The target is L-dopachrome isomerase from Candidatus Kentron sp. FM.

Target sequence: MPYLKIQTNVTTADSSANSADEKAILTRIAAGIAAQLGKPERYMMGAIDTGCTLVFGGSDEPAAFVELKGIGLPEARAAELSEALCSSISTELGIPPDRIYIVFADIPRALWGWNGGTF

Starting minibinder sequence: SLRKIIRANKRFAKRAERRVYKNKGNSKKALKIADKAFKKLEKNIKKYGLGKLNPGLNELAKKAAKLKKSGKLTVQWAPMLLDDFAIEFQRLLQ

Folding the sequences together gives this model.
């Protein structure tokens, strides 16, 4: 049930990553977070948008906005998840951790639809 | 202790989810595994009063029973519901 979304101004021209590598990068980050959440990867959905128009602090230097949503995502674990996400995104995309914003959301099961129903 | 019982039921739900998912190509076998797991989880939730501590456990047991009765407990739904039980047991440990 977890969903990871990454939006960044990084492009293939700005890093070792390229469009062919975006799926591989996303897959590695998503798999790592699924494992940390104790969730089978088969329930993990991820999306990545590279080359977005993105500014932070009036600067277009490398930055990212990240969303992690899940059923039963505990607030008490947000700091450890932030550390893991910032580390993996910095390693994979070359984005400094101080230019990464992450929003975490614990979603009520009744508000998470799948297969024509809710959880 | 109650905490140990909650951990054991969480682990049981996670193992049952993996077994059901592993057998999804044989839906008769997969749904038999799932049915046994739901019955054991419901029994333990009642026995140890866990539904009073987390009503979500009772709602999941009710949902599994409703899906079974209506013939809608599929090999797609069953492992997702077992994973949901593990989530609700984990909430009790936090």
């Amino acid at each position: 049930m977890p969903y990871l979304k990454i939006q960044t101004n990084v492009t293939t021209a700005d890093s070792s990553a390229n469009s062919a590598d975006e799926k591989a990068i996303l897959t590695r980050i998503a798999a790592g977070i699924a494992a940390q959440l104790g969730k089978p990867e088969r329930y993990m959905m991820g999306a990545i948008d590279t080359g977005c128009t993105l500014v932070f602090g009036g600067s277009d230097e490398p930055a990212a906005f990240v969303e992690l949503k899940g059923i039963g995502l505990p607030e008490a674990r947000a700091a450890e998840l932030s550390e893991a996400l910032c580390s993996s995104i910095s390693t994979e995309l070359g984005i400094p951790p101080d230019r990464i914003y992450i929003v975490f959301a614990d979603i009520p099961r009744a508000l998470w639809g799948w297969n024509g129903g809710t959880f | 202790s109650l905490r140990k019982i909650i951990r054991a039921n969480k682990r049981f739900a996670k193992r049952a989810e993996r077994r059901v998912y592993k057998n999804k190509g044989n839906s008769k076998k997969a749904l038999k595994i799932a049915d046994k797991a739901f019955k054991k989880l419901e029994k333990n939730i009642k026995k140890y009063g866990l539904g009073k501590l987390n009503p979500g456990l009772n709602e999941l047991a009710k949902k599994a029973a409703k899906l079974k009765k209506s013939g809608k407990l599929t090999v797609q739904w069953a492992p997702m519901l077992l994973d949901d039980f593990a989530i609700e047991f984990q909430r009790l440990l936090q």

All structures and binding effects described here come from computer predictions rather than measurements.

What does Y21E/R91K do to the starting binder?

Prediction: The variant is predicted to diminish binding. It replaces an aromatic ring in helix 1 with an acid and swaps one basic residue for another in helix 4. Neither sequence docks convincingly, so contacts cannot explain the difference.

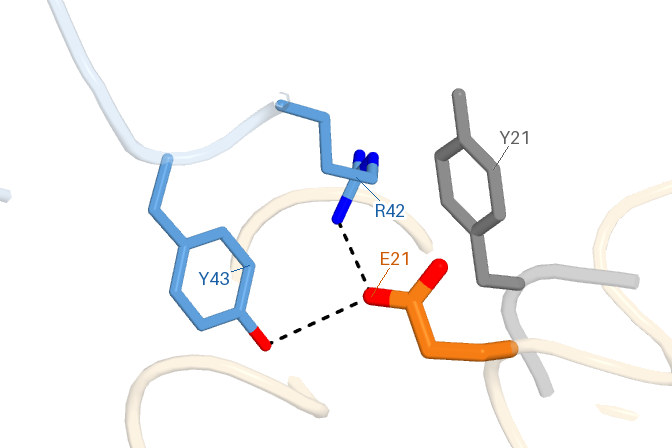
Y21E near target Arg42 and Tyr43, with the old side chain in gray, the new one in orange and target residues in blue. In every panel, a dashed line is a polar contact in that particular model; only those that persist from model to model count as bonds in the text.

How does R18W, in helix 1, compare with the same parent sequence?

Prediction: It comes out behind. A large aromatic replaces a positive charge, but the binder still has no reliable placement on the target.

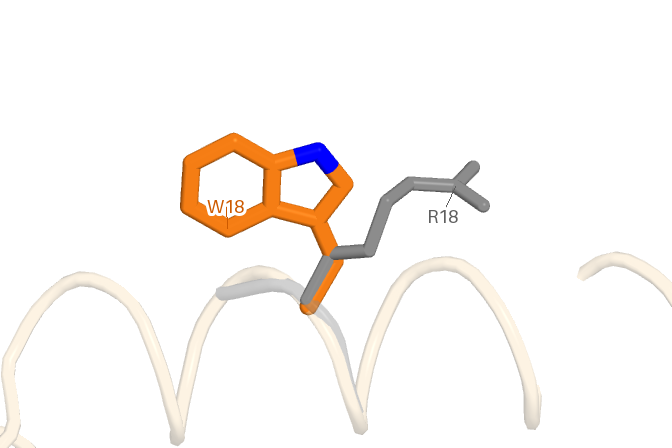
R18W, with the old binder laid onto the new pose and no target residue close enough to draw.

What follows from E17D/E88K?

Prediction: Predicted binding is weaker. Shortening an acid in helix 1 and reversing a charge in helix 4 leaves the pose unresolved. The starting design remains the parent sequence.

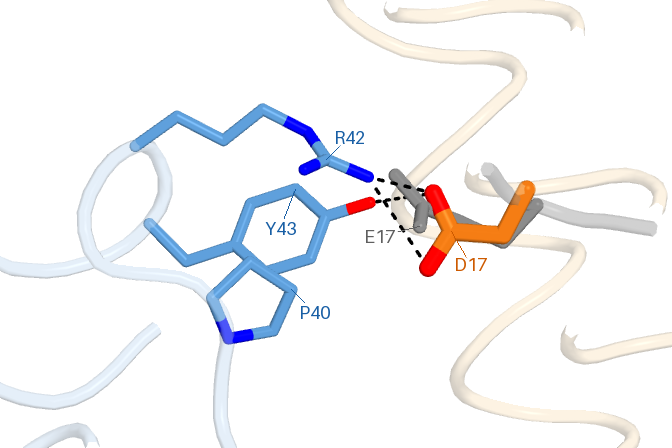
E17D near target Pro40, Arg42 and Tyr43.

What happens with P79E/M80R, at neighboring positions in helix 4?

Prediction: The pair is predicted to boost binding, and a well-defined pose appears. Binder Glu79 forms a salt bridge with target Arg42, while binder Arg80 lies against target Met1, Tyr43, Trp114 and Phe119. Arginine's long stem can suit such an aromatic surface, and removing proline may steady the helix, though this variant cannot separate the effects. Both mutations enter the parent sequence.

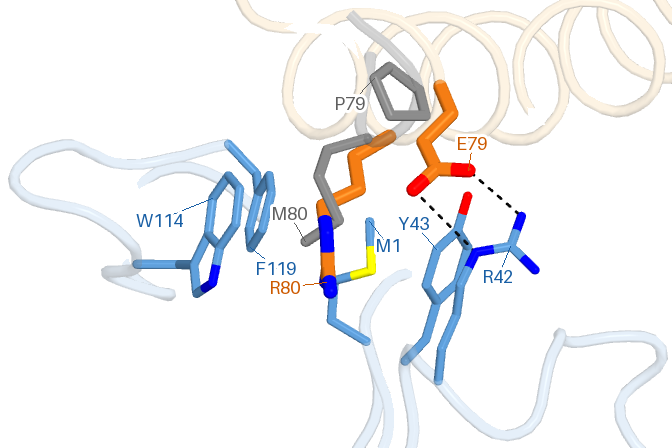
P79E/M80R with target Met1, Arg42, Tyr43, Trp114 and Phe119.

How does the new parent sequence respond to L60Q/E88H?

Prediction: It falls far behind and loses its defined pose. In the parent sequence, Leu60 in helix 3 rests against target Arg109, and Glu88 in helix 4 pairs with that arginine's charge. Giving up a nonpolar contact and an acid together may be too costly, but either could be responsible.

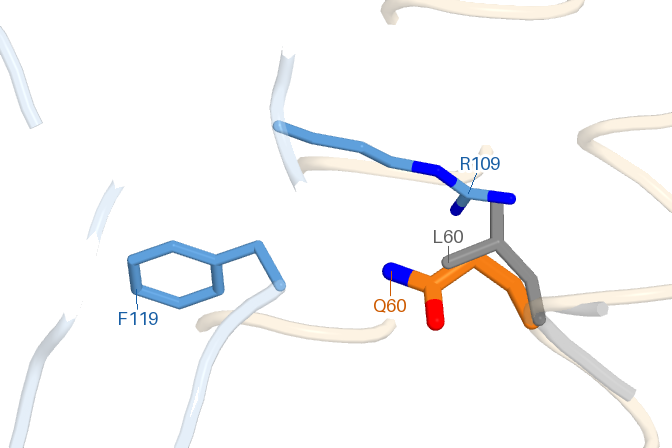
L60Q near target Arg109 and Phe119.

What is the effect of L60M/Q76E?

Prediction: Predicted binding is stronger. Binder Met60 keeps leucine's contact with target Arg109, and Glu76 in helix 4 touches target Trp114 as glutamine did. Next door, binder Trp77 gains a contact with target Asn115. The fit may have shifted subtly, though neither mutation can take sole credit. Both are carried forward.

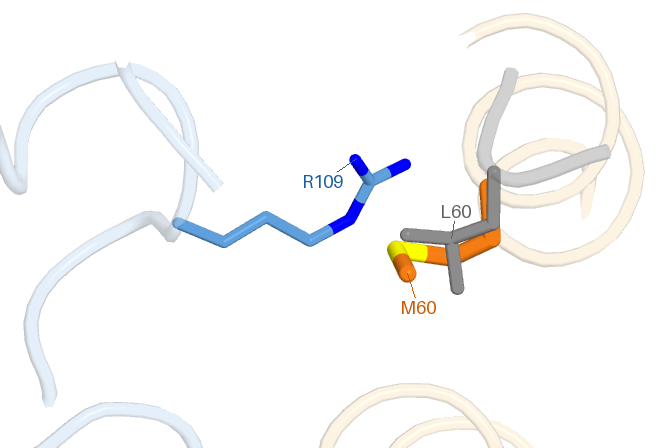
L60M beside target Arg109.

How does D83Y/Q94R fare?

Prediction: Predicted binding is much weaker, with no dependable pose. Binder Asp83 in helix 4 had nestled against target Lys39 and Tyr43, forming a salt bridge with the lysine, whereas the terminal Gln94 only grazed target Pro74. Replacing the small acid with a bulky neutral ring is the likelier cause, although it is not tested alone.

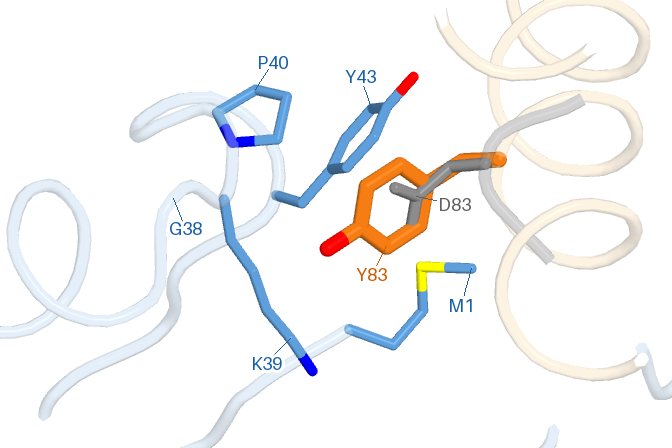
D83Y among target Met1, Gly38, Lys39, Pro40 and Tyr43.

What does Y21E/E59D do to the current parent sequence?

Prediction: It is predicted to diminish binding, and the docking becomes uncertain. Binder Tyr21 had leaned on target Arg42, and Glu59 in helix 3 had made a salt bridge with target Arg109. Acids might seem natural partners for both arginines, but Glu21 lacks the ring's broad surface and Asp59 has less reach. Either loss could matter.

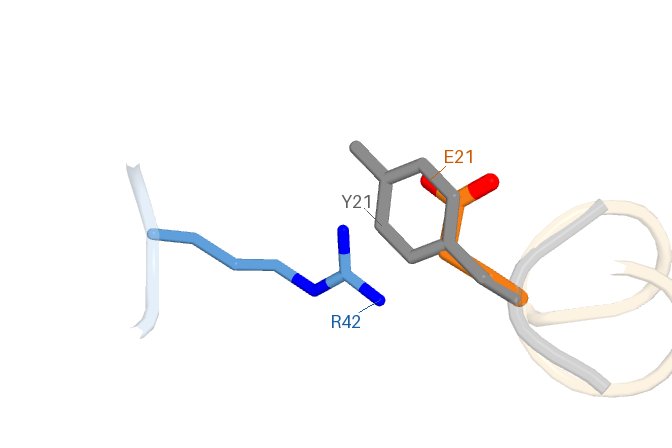
Y21E beside target Arg42.

What comes of I87Q, in helix 4?

Prediction: The variant comes out behind. Binder Ile87 had packed against target Ile71, whereas glutamine hydrogen-bonds to target Lys39 and the backbone of Ile71 and Gly72. Elsewhere, binder Glu17 trades packing on target Tyr43 for a salt bridge with Arg42, and binder Gly56 loses its backbone hydrogen bond to target Arg109. The new polar contacts apparently fail to repay the lost hydrophobic fit, perhaps because polar groups must shed water to make them.

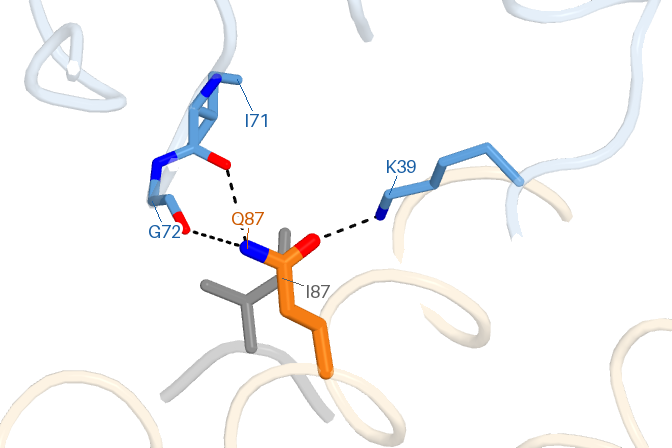
I87Q with target Lys39, Ile71 and Gly72.

How does T74Y/R80F compare with the parent sequence?

Prediction: Predicted binding is weaker, and the pose is no longer trustworthy. Binder Thr74, in a loop, had no lasting contact with the target. Binder Arg80, besides its packing, had hydrogen-bonded to the backbone of target Arg42. Phenylalanine cannot offer that bond, however well it might seem to suit aromatic neighbors, though Tyr74 may also contribute to the decline.

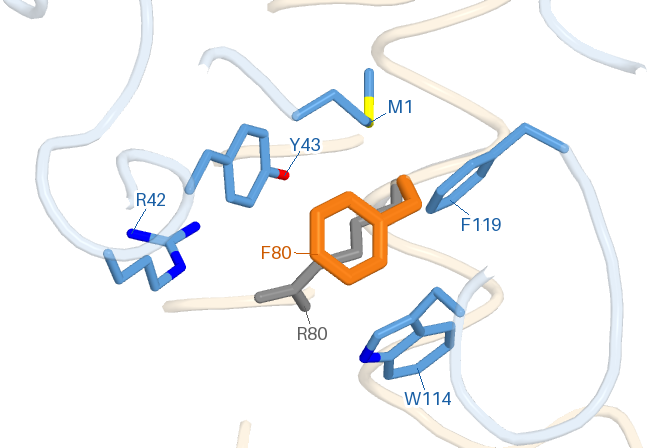
R80F among target Met1, Arg42, Tyr43, Trp114 and Phe119.

What happens under E79D/R80V?

Prediction: The variant lands far behind, without a credible pose. Binder Glu79 had paired with target Arg42 and lain against Tyr43, while binder Arg80 spanned the adjoining aromatic patch. Both replacements are shorter and less favorable in a helix, so lost reach and a less stable helix 4 are each plausible explanations.

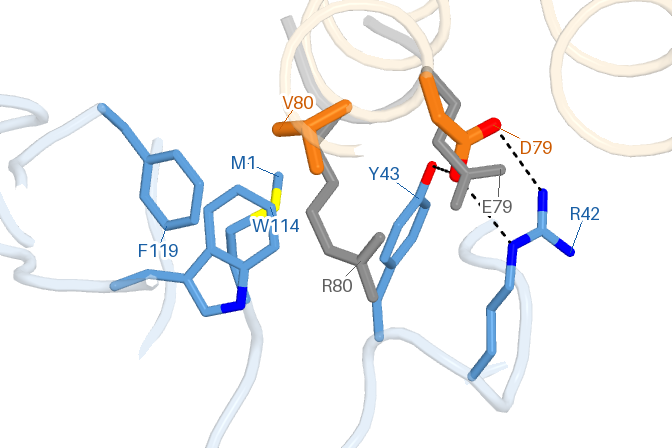
E79D/R80V with target Met1, Arg42, Tyr43, Trp114 and Phe119.

What is the result of D84V, in helix 4?

Prediction: It is predicted to boost binding greatly. Binder Asp84 had formed a salt bridge with target Arg109, whereas valine packs against target Ile71, Arg109 and Phe119. The site seems to be largely hydrophobic, rewarding a compact nonpolar group more than a charge pair.

The gain comes even though binder Glu88 loses its salt bridge to target Arg109, binder Gly56 loses its backbone hydrogen bond to that residue, and binder Lys14 moves near the like-charged target Lys39. Val84 joins the parent sequence.

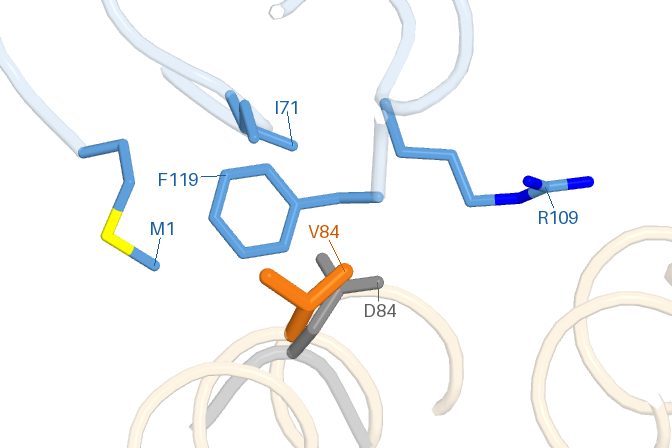
D84V among target Met1, Ile71, Arg109 and Phe119.

How does E79L fare in this parent sequence?

Prediction: It is predicted to diminish binding. Binder Leu79 retains the hydrogen bond from its own backbone to target Tyr43, but loses glutamate's packing on that ring and its salt bridge with target Arg42. Binder Lys14 no longer sits near target Lys39, yet that relief does not make up the difference. This position appears to favor an acid long enough to reach the arginine.

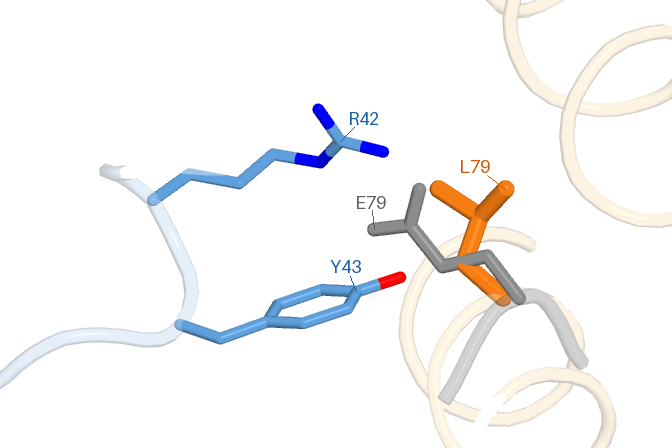
E79L beside target Arg42 and Tyr43.

What about E76Q/R80M, which restores the starting residues at both positions?

Prediction: The pair comes out behind. Binder Gln76 still touches target Trp114, and Met80 covers the same target residues as arginine did, but without the hydrogen bond to the Arg42 backbone. Binder Glu79 also loses its backbone bond to target Tyr43, and binder Asp83 its packing on target Lys39, while binder Glu17 gains a salt bridge with target Arg42. Arginine's polar tip may help align this region, though the change at position 76 clouds that reading.

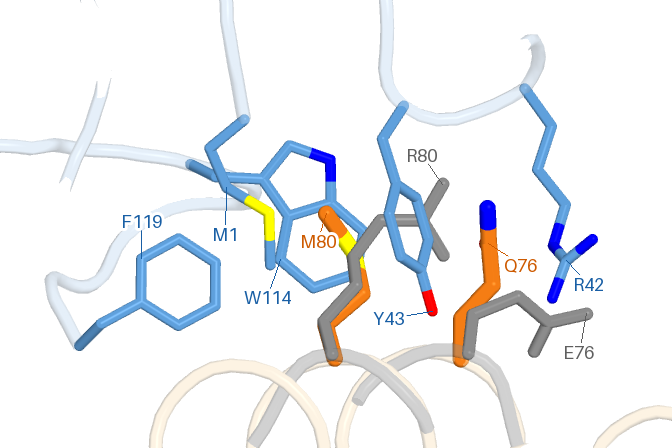
E76Q/R80M, with target Met1, Arg42, Tyr43, Trp114 and Phe119 drawn.

What does R80I/D83T bring?

Prediction: Predicted binding is far weaker. Binder Ile80 keeps contact with target Tyr43, Trp114 and Phe119 but loses Met1 and the bond to the Arg42 backbone. Binder Thr83 touches target Met1 and Tyr43, giving up the salt bridge and packing with Lys39. Binder Glu17 and Glu79 both stop packing on target Tyr43, although Glu17 now pairs with Arg42. Removing polar anchors from both positions probably explains the size of the drop.

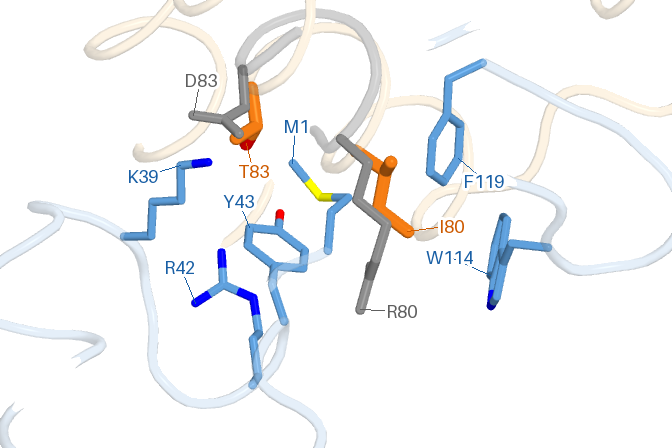
R80I/D83T with target Met1, Lys39, Arg42, Tyr43, Trp114 and Phe119.

How does R80P compare with the parent sequence?

Prediction: It comes out behind. Binder Pro80 still contacts target Met1, Tyr43, Trp114 and Phe119, but cannot hydrogen-bond to the Arg42 backbone. Binder Glu79 now bonds to target Tyr43 through its side chain instead of its backbone, and binder Val84 slips away from target Ile71. This lone substitution supports a preference for arginine, whether through its hydrogen bond or because proline distorts the helix.

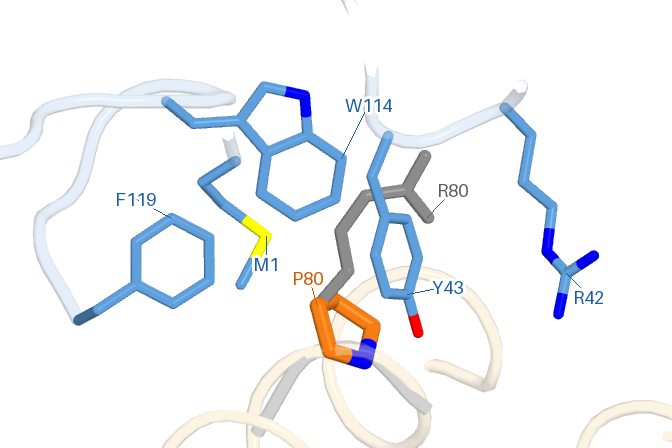
R80P among target Met1, Arg42, Tyr43, Trp114 and Phe119.

The best design overall carries L60M/Q76E/P79E/M80R/D84V. It has a confidently modelled interface and comes out far ahead of the starting binder in the prediction.

Final sequence: SLRKIIRANKRFAKRAERRVYKNKGNSKKALKIADKAFKKLEKNIKKYGLGKLNPGLNEMAKKAAKLKKSGKLTVEWAERLLDVFAIEFQRLLQ

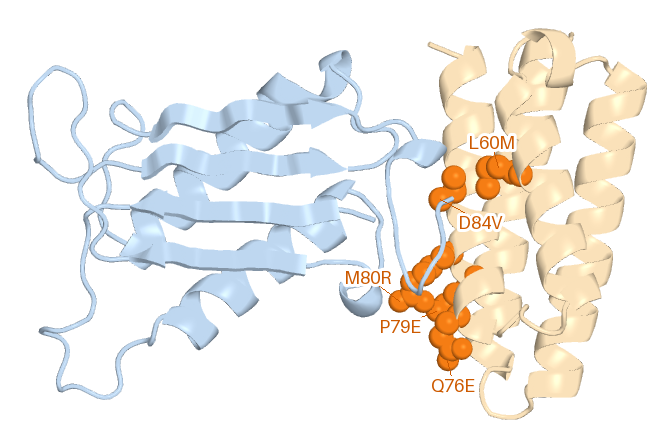
The final complex, with the target in pale blue, the binder in pale orange and the side chains that differ from the start as orange spheres.

Against this target, the predictions favor a helix 4 that combines a hydrophobic center with well-placed charges. Binder position 84 does best with compact, nonpolar valine against target Ile71, Arg109 and Phe119, and position 87 prefers isoleucine to glutamine beside target Ile71. Position 80 favors arginine, which both covers the target's aromatic patch and bonds to the Arg42 backbone. Position 79 favors glutamate facing target Arg42. Aspartate at 83, facing target Lys39, also looks valuable, though that evidence comes from paired mutations.

Around this core, binder Trp77 lies along the target's C-terminal loop, Glu76 touches target Trp114, and Glu59, Met60 and Glu88 surround target Arg109. Binder Glu17 and Tyr21 meet target Tyr43 and Arg42 respectively. Binder Lys63 holds target Thr118 and Phe119, and binder Arg91 pairs with target Asp106. None of these supporting roles is isolated by a single mutation.

The predictions argue against the polar residues tried at 84 and 87, nonpolar replacements at 79 and 80, and removing the acid at 83. A salt bridge or hydrogen bond appears to help only where it does not displace a better hydrophobic fit.